Interviewer: The starting design is an antibody Fv against a DUF3349 domain-containing protein from Pseudomonadota.

The target: MGKKLSPEQNDLYKRVDEVLHYLWDPIGVSGVPEARDEYHSYLPVVFSMLIRDCPKNEISEYLVNIEVDSMGLPKNKINADSIADLLIQWKAKIFE

The binder: VH: QVQLVQSEAEVKKPGSSVKVSCKASGGDLSFFFDSWVRQAPGQGLEWMGGILLIFGRTNYAQKFQGRVTITADKSTSTAYMELSSLRSEDTAVYYCARRDLLSTSRSYDDETYWGQGTLVTVSS VL: DIQMTQSPSSLSASVGDRVTITCRASQSIIKYLNWYQQKPGKAPKLLIYAASSLASGVPSRFSGSGSGTDFTLTISSLQPEDFATYYCQQFTNLIITFGQGTKVEIK

This is the structural model for those sequences.
């Protein structure tokens, strides 16, 4: 029998969505309603990494890879490290 | 444990469609990514597309975009792959495979589950 | 889609040989590269995940290395049961691509 997401997992998913859109936002589209789904293709992957307890540097490297290879932007490792750290803190808080 | 059971082999005419099913032992949607992979006789593995079950989000390989449709039925724990406009080169074994994206084990990739395969033969 | 180019397409080797198979991605996939073994009539079996991590129950003679775009599967001492076809597989952003396969045959 398969499992539904727990309440904590659902909360984390929504939080990851908000962090990617409002705080990471490498293209700068936060607050543009038409772009609200801009980062939705990355959301399940980041969420999976958090649930699987991937280390900070792995999450950061994933974000940098999107910036460089998917979006054609210069990498922003300092910001990506900061965002990865925040995501881990949110997971810890929600699952305490 | 998840077990994947696929529908039986089919023989189809060119120009028709085939819909292969993959039934899982679980009843509820989860953070599973179900993929469809085919293998023509003597050929390599070819990913066709997949579905993230909980949200119904699909991704398709570029080669199959427009010909393949992947769906899931929550009530029966069954995923479906439909391939249209069949040609003789679509003759292959079609596998479903399931991966739990939320496994907490570092070896969670060991728990990718494969169906038994469904032979689809396209002949005139 | 990310293309995966595997080399060689086939090879012949003797029991005890060191065998090396390479896989190159058309863009960086970081370490999100799996290696599969497939024997005729069977579904593929996972050997290596995340480029270098050995799957459960897989003998230690199998190893993987690489990151970014270039990856290698090594069998340190080929055994009779290792005659099979090997595939690399990338899995990034919920899109999967297989290499074309490498058939390992007994000499």

With HC and LC for the binder's heavy and light chains, each numbered sequentially, how does it sit?

Designer: HC F31, L52, I54, F55 and L102 cover a hydrophobic surface formed by target L5, Y13, P44, F47 and I51. The LC loops lie against helical target residues including Y42, E61, Y62 and N65. All structures and binding changes here are computed rather than measured.

Interviewer: What's the verdict on HC S to T at position 30 with L to H at 101?

Designer: Unfavourable, with far weaker predicted binding. HC S30 originally touches target K3, and HC L101's backbone hydrogen-bonds to target S48. The mutant has no reliable pose to show which swap matters.

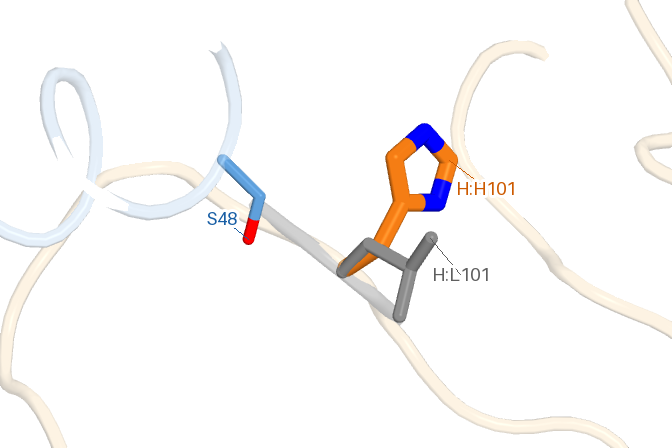
HC L to H at 101 overlaid on the earlier pose, with the old side chain gray, the new orange and target S48 blue. The close-ups each come from a single predicted structure, whose polar contacts are dashed; some don't hold up in repeat predictions, and the text doesn't count them.

Interviewer: What would you expect from HC G to L at position 27, S to A at 30 and F to I at 55, plus LC N to Y at 93?

Designer: Expect much weaker binding. HC F55 lies against target Y13, and LC N93 hydrogen-bonds to target Y62. Removing the ring or crowding that bond could hurt, but the new arrangement is uncertain.

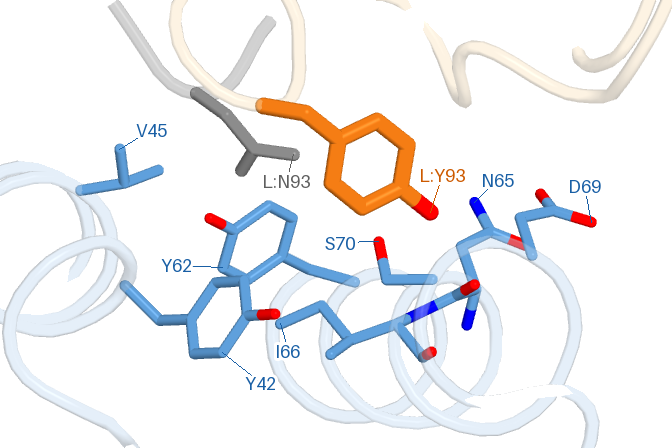
LC N to Y at 93, with target Y42, Y62 and N65.

Interviewer: Claim: HC G to F at position 26 with LC S to T at 28 leaves binding about equal. True or false?

Designer: False; predicted binding is far worse. HC G26 grazes target M1, and LC S28 hydrogen-bonds to target N65. Added bulk may distort either loop, though the mutant can't be placed confidently.

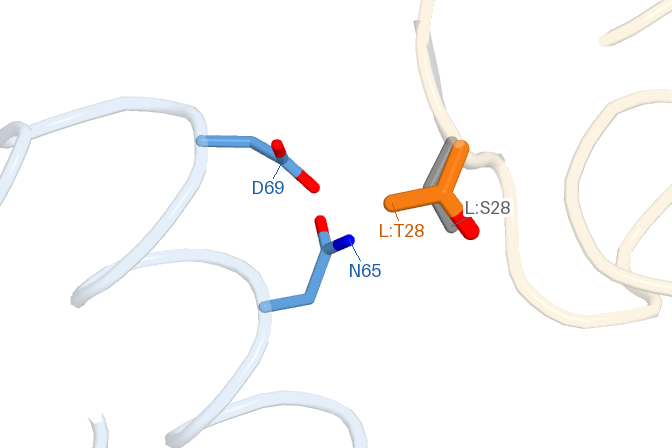
LC S to T at 28, overlaid on the earlier pose beside target N65 and D69.

Interviewer: Is it an improvement to swap HC G to Q at position 27, S to W at 30 and F to V at 55, plus LC S to R at 28?

Designer: No, a large predicted step backward. Bulky residues replace the serines beside target K3 and N65, and the ring against target Y13 goes. Without a dependable pose, the cause stays open.

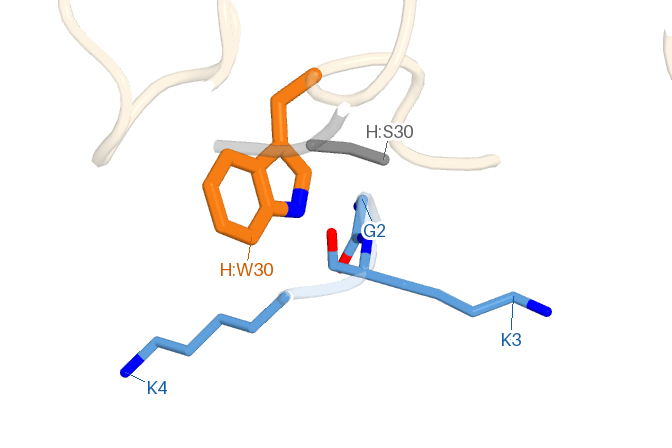
HC S to W at 30, overlaid on the earlier pose beside target G2, K3 and K4.

Interviewer: I only have budget for mutants that improve binding. Does HC L to M at position 101 qualify?

Designer: It doesn't; predicted binding goes down, and the pose becomes uncertain. The original bond to target S48 uses backbone, which methionine also offers, so the contacts don't explain this.

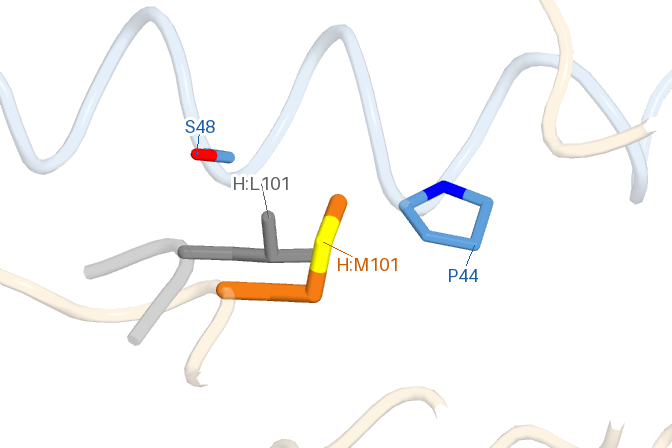
HC L to M at 101, with target P44 and S48.

Interviewer: What's the verdict on HC D to Y at position 28 with S to R at 103?

Designer: Unfavourable, with much weaker computed binding and no clear pose. HC D28 brushes target K3 and K4, and HC S103 brushes target R52. Making the binder more positive near these basic residues may be costly.

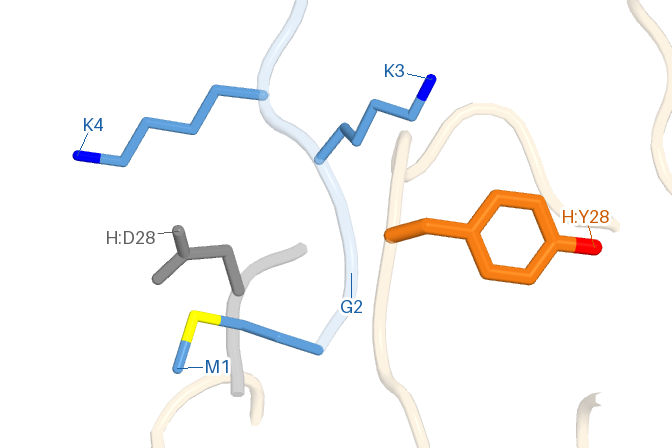
HC D to Y at 28, overlaid on the earlier pose beside target M1 through K4.

Interviewer: What would you expect from HC G to S at position 26, G to R at 27 and L to I at 52, plus LC Q to R at 27?

Designer: Expect far weaker binding. HC L52 rests on target P44, while the others only skim target M1 or D69. Lost glycine flexibility or altered packing might matter, but no trustworthy pose settles it.

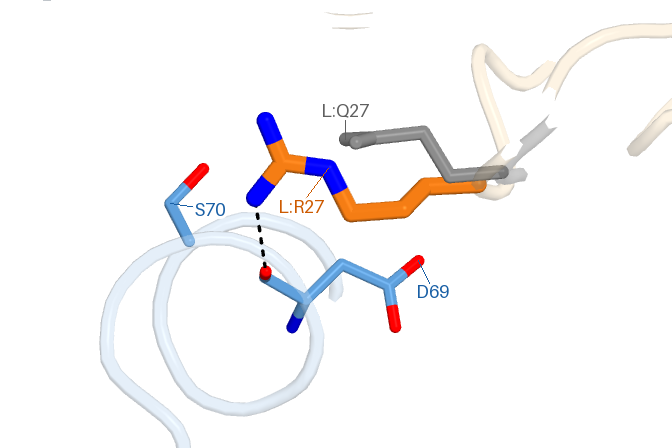
LC Q to R at 27, with target D69 and S70.

Interviewer: Claim: HC F to R at position 55 binds about as well as the starting design. True or false?

Designer: False; it's predicted to bind far worse. Its placement is unresolved, but this lone swap suggests that target Y13 prefers an aromatic neighbour to a flexible, charged one.

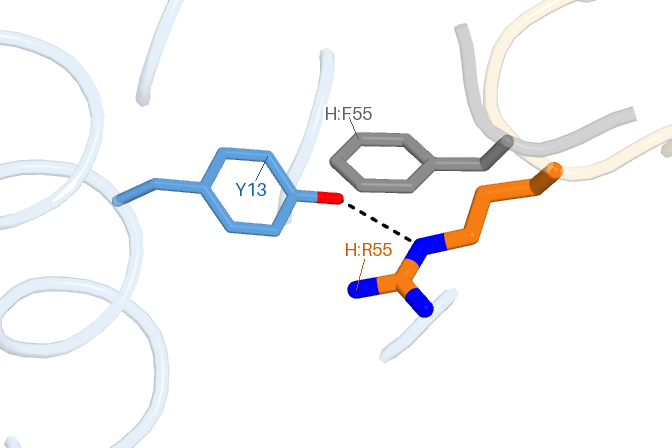
HC F to R at 55, with target Y13.

Interviewer: Is HC S to K at position 30, F to Y at 32, L to I at 52 and F to S at 55 an improvement?

Designer: No, a big predicted step backward, with no settled pose. Lysine may repel target K3, and serine can't cover target Y13 as a ring does. The start remains the best design so far.

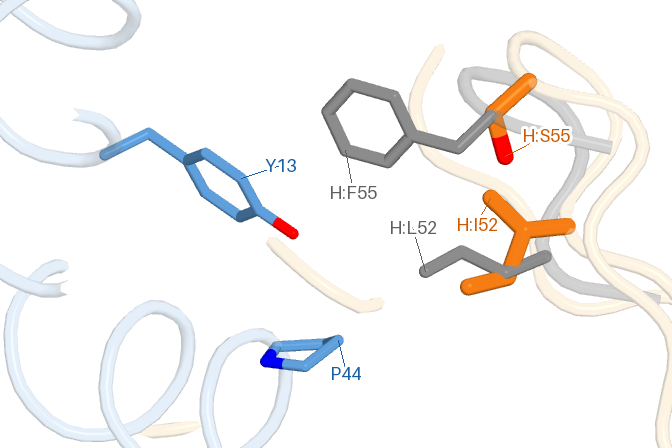
HC L to I at 52 and F to S at 55, overlaid on the earlier pose beside target Y13 and P44.

Interviewer: Does my budget cover HC L to D at position 29 and I to V at 54, plus LC I to L at 30 and T to F at 92?

Designer: It does; predicted binding rises sharply, and all four swaps carry forward. Where LC T92 has no steady contact, F92 nestles against target Y62, N65 and I66, and its backbone hydrogen-bonds to Y62. LC L30 also reaches that tyrosine, though LC N93 loses its bond to it. HC D29 settles against the oppositely charged target K3, and HC V54 keeps the contact with target L5.

Elsewhere, HC F55 reaches target L5, while HC S77 and LC Q27 gain hydrogen bonds to target M1 and S70, respectively. The new aromatic packing plausibly helps, but no swap is isolated.

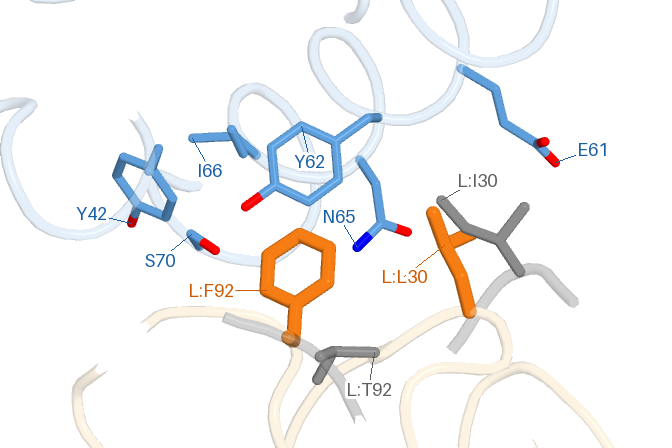
LC I to L at 30 and T to F at 92, with target E61, Y62, N65 and I66.

Interviewer: On that new base, what's the verdict on HC T to S at position 104 with LC F to K at 92?

Designer: Unfavourable, with far weaker predicted binding. Lysine keeps the backbone bond and hydrogen-bonds to target N65, but loses the packing against target Y62 and I66. HC S104 loses a faint touch on target R52, and other HC contacts shift. The missing ring seems the likelier cause.

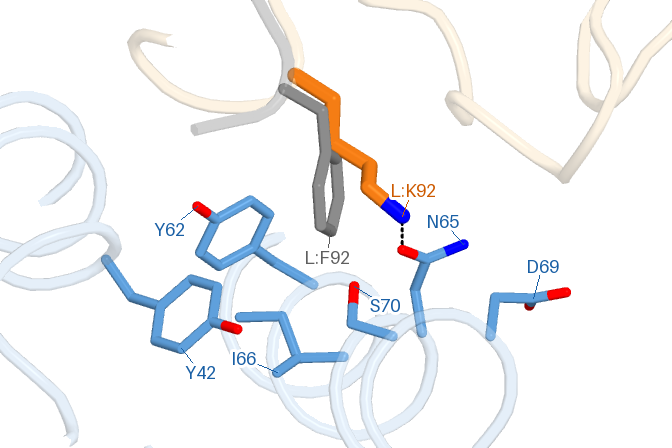
LC F to K at 92, with target Y62, N65 and I66.

Interviewer: What would you expect from HC L to F at position 52, R to Y at 57 and L to Q at 102, plus LC N to M at 93?

Designer: Expect much weaker binding. HC L102 leans on target S48 and I51, and polar glutamine may suit that isoleucine poorly. With no reliable pose, the other swaps remain suspects too.

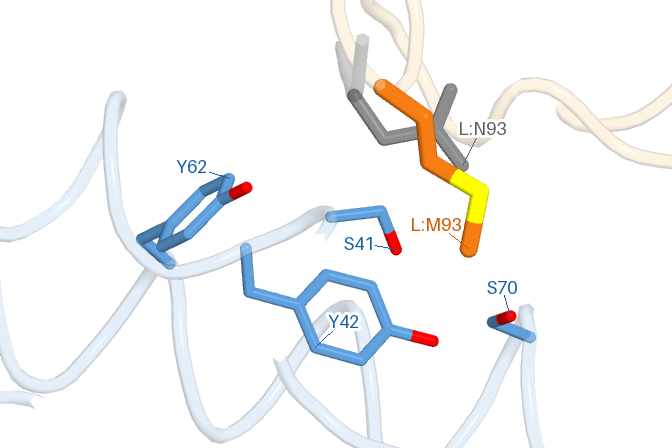
LC N to M at 93, with target S41, Y42 and Y62.

Interviewer: Claim: HC L to M at position 101 and L to A at 102, plus LC S to D at 28 and L to P at 94, matches the best design so far. True or false?

Designer: False; modelled binding is far worse, and the geometry is uncertain. Alanine may fall short of target I51, aspartate may repel target D69, and proline could disrupt LC L94's backbone bond with target S41.

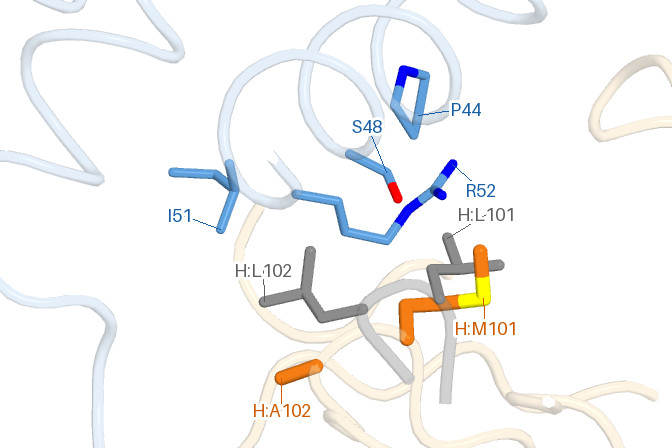
HC L to M at 101 and L to A at 102, overlaid on the earlier pose beside target S48 and I51.

Interviewer: Is HC L to R at position 101, plus LC S to Q at 28, L to G at 30 and Y to E at 32, an improvement?

Designer: No, a large predicted setback. LC L30 and Y32 both touch target Y62, and glycine and glutamate probably strip away that cover, although no convincing pose emerges.

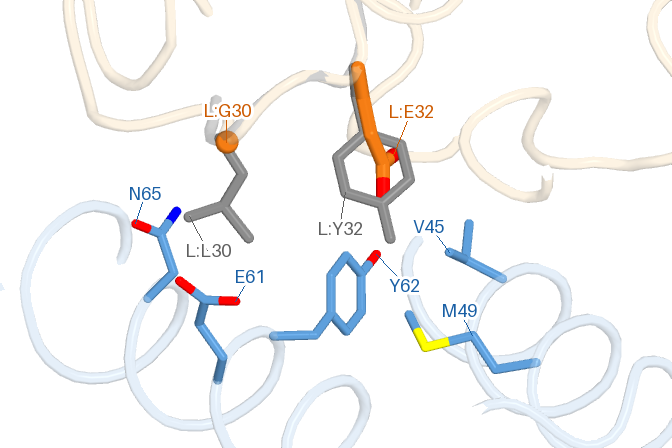
LC L to G at 30 and Y to E at 32, overlaid on the earlier pose beside target E61, Y62 and N65.

Interviewer: Does HC L to M at position 101, alone on the current base, qualify for my budget?

Designer: It doesn't; predicted binding is flat, so leucine stays. Methionine keeps the backbone bond to target S48 and adds contact with target P44 and V45, without evident benefit. Given its penalty in the starting design, its effect seems to depend on context.

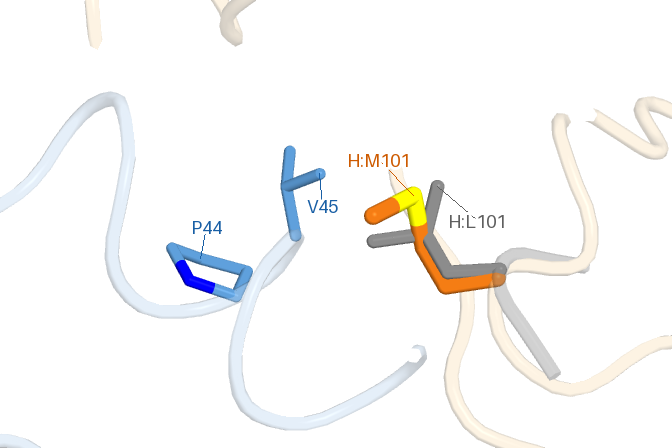
HC L to M at 101, with target P44 and V45.

Interviewer: What's the verdict on LC N to S at position 93?

Designer: Favourable: predicted binding improves, and serine stays. Both residues touch target S41 and Y42, so the contacts don't explain it. With asparagine's bond to target Y62 already gone, something smaller may fit more easily.

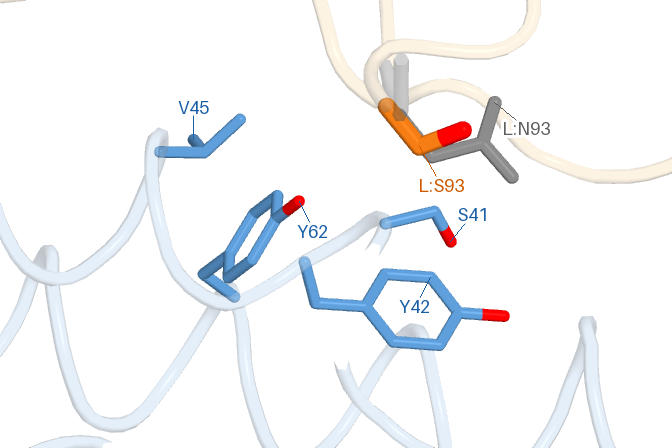
LC N to S at 93, with target S41 and Y42.

Interviewer: What would you expect from HC R to T at position 57 with T to S at 104?

Designer: Expect stronger binding; both carry forward. HC T57 gives up arginine's hydrogen bond and packing with target H40, and HC position 104 has no steady contact before or after. The contacts offer no explanation, and neither swap can take sole credit.

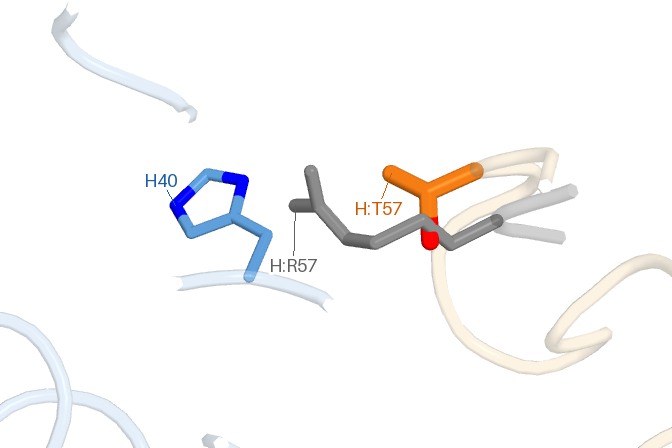
HC R to T at 57, with target H40.

Interviewer: Claim: HC L to F at position 52, plus LC I to P at 29, L to R at 30 and F to Y at 92, leaves binding about equal. True or false?

Designer: False; predicted binding is far worse. LC L30 and F92 both cover target Y62 and N65. Charge or a hydroxyl may fit poorly there, or proline may bend the loop, but the pose is too uncertain to tell.

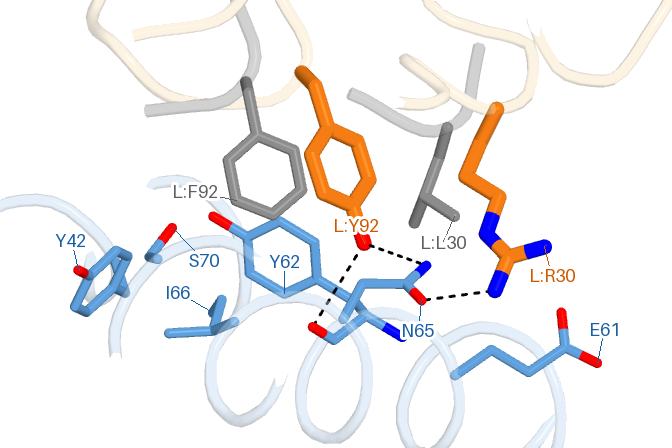
LC F to Y at 92 and L to R at 30, with target Y42, Y62, N65 and I66.

Interviewer: Which design comes out best overall?

Designer: The one with HC D29, V54, T57 and S104 and LC L30, F92 and S93, predicted to bind far better than the start, with a confidently modelled interface.

Its sequence: VH: QVQLVQSEAEVKKPGSSVKVSCKASGGDDSFFFDSWVRQAPGQGLEWMGGILLVFGTTNYAQKFQGRVTITADKSTSTAYMELSSLRSEDTAVYYCARRDLLSSSRSYDDETYWGQGTLVTVSS VL: DIQMTQSPSSLSASVGDRVTITCRASQSILKYLNWYQQKPGKAPKLLIYAASSLASGVPSRFSGSGSGTDFTLTISSLQPEDFATYYCQQFFSLIITFGQGTKVEIK

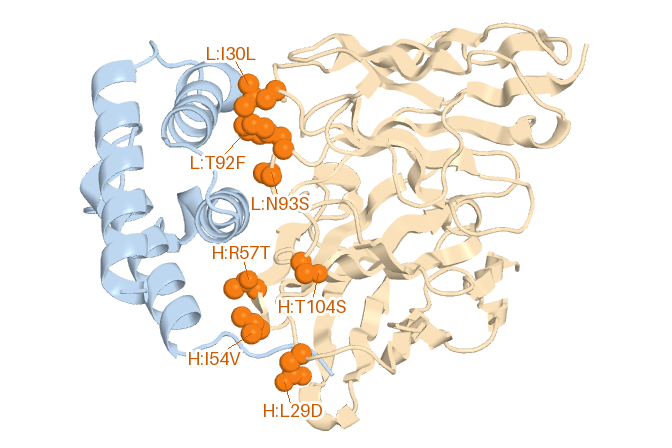
The final complex, with the target pale blue, the binder pale orange and side chains that differ from the start as orange spheres.

Interviewer: So what does this target want from a binder?

Designer: The predictions favour hydrophobic cover in two places. Around target Y42, Y62, N65 and I66, that means phenylalanine at LC 92, supported by LC L30 and Y32, with a small serine at LC 93. Across target L5, Y13, P44, F47 and I51, it means rings at HC 31 and 55 and aliphatic side chains at HC 54 and 102.

The favoured design also keeps hydrogen bonds from HC L101, LC L94 and LC S28 to target S48, S41 and N65, respectively, and puts acidic HC D29 beside target K3. The predictions argue against arginine at HC 55 and, less directly because those swaps come in groups, against positive charge at LC 30 or 92, shrinking the hydrophobic contacts, or enlarging HC S30 and LC S28.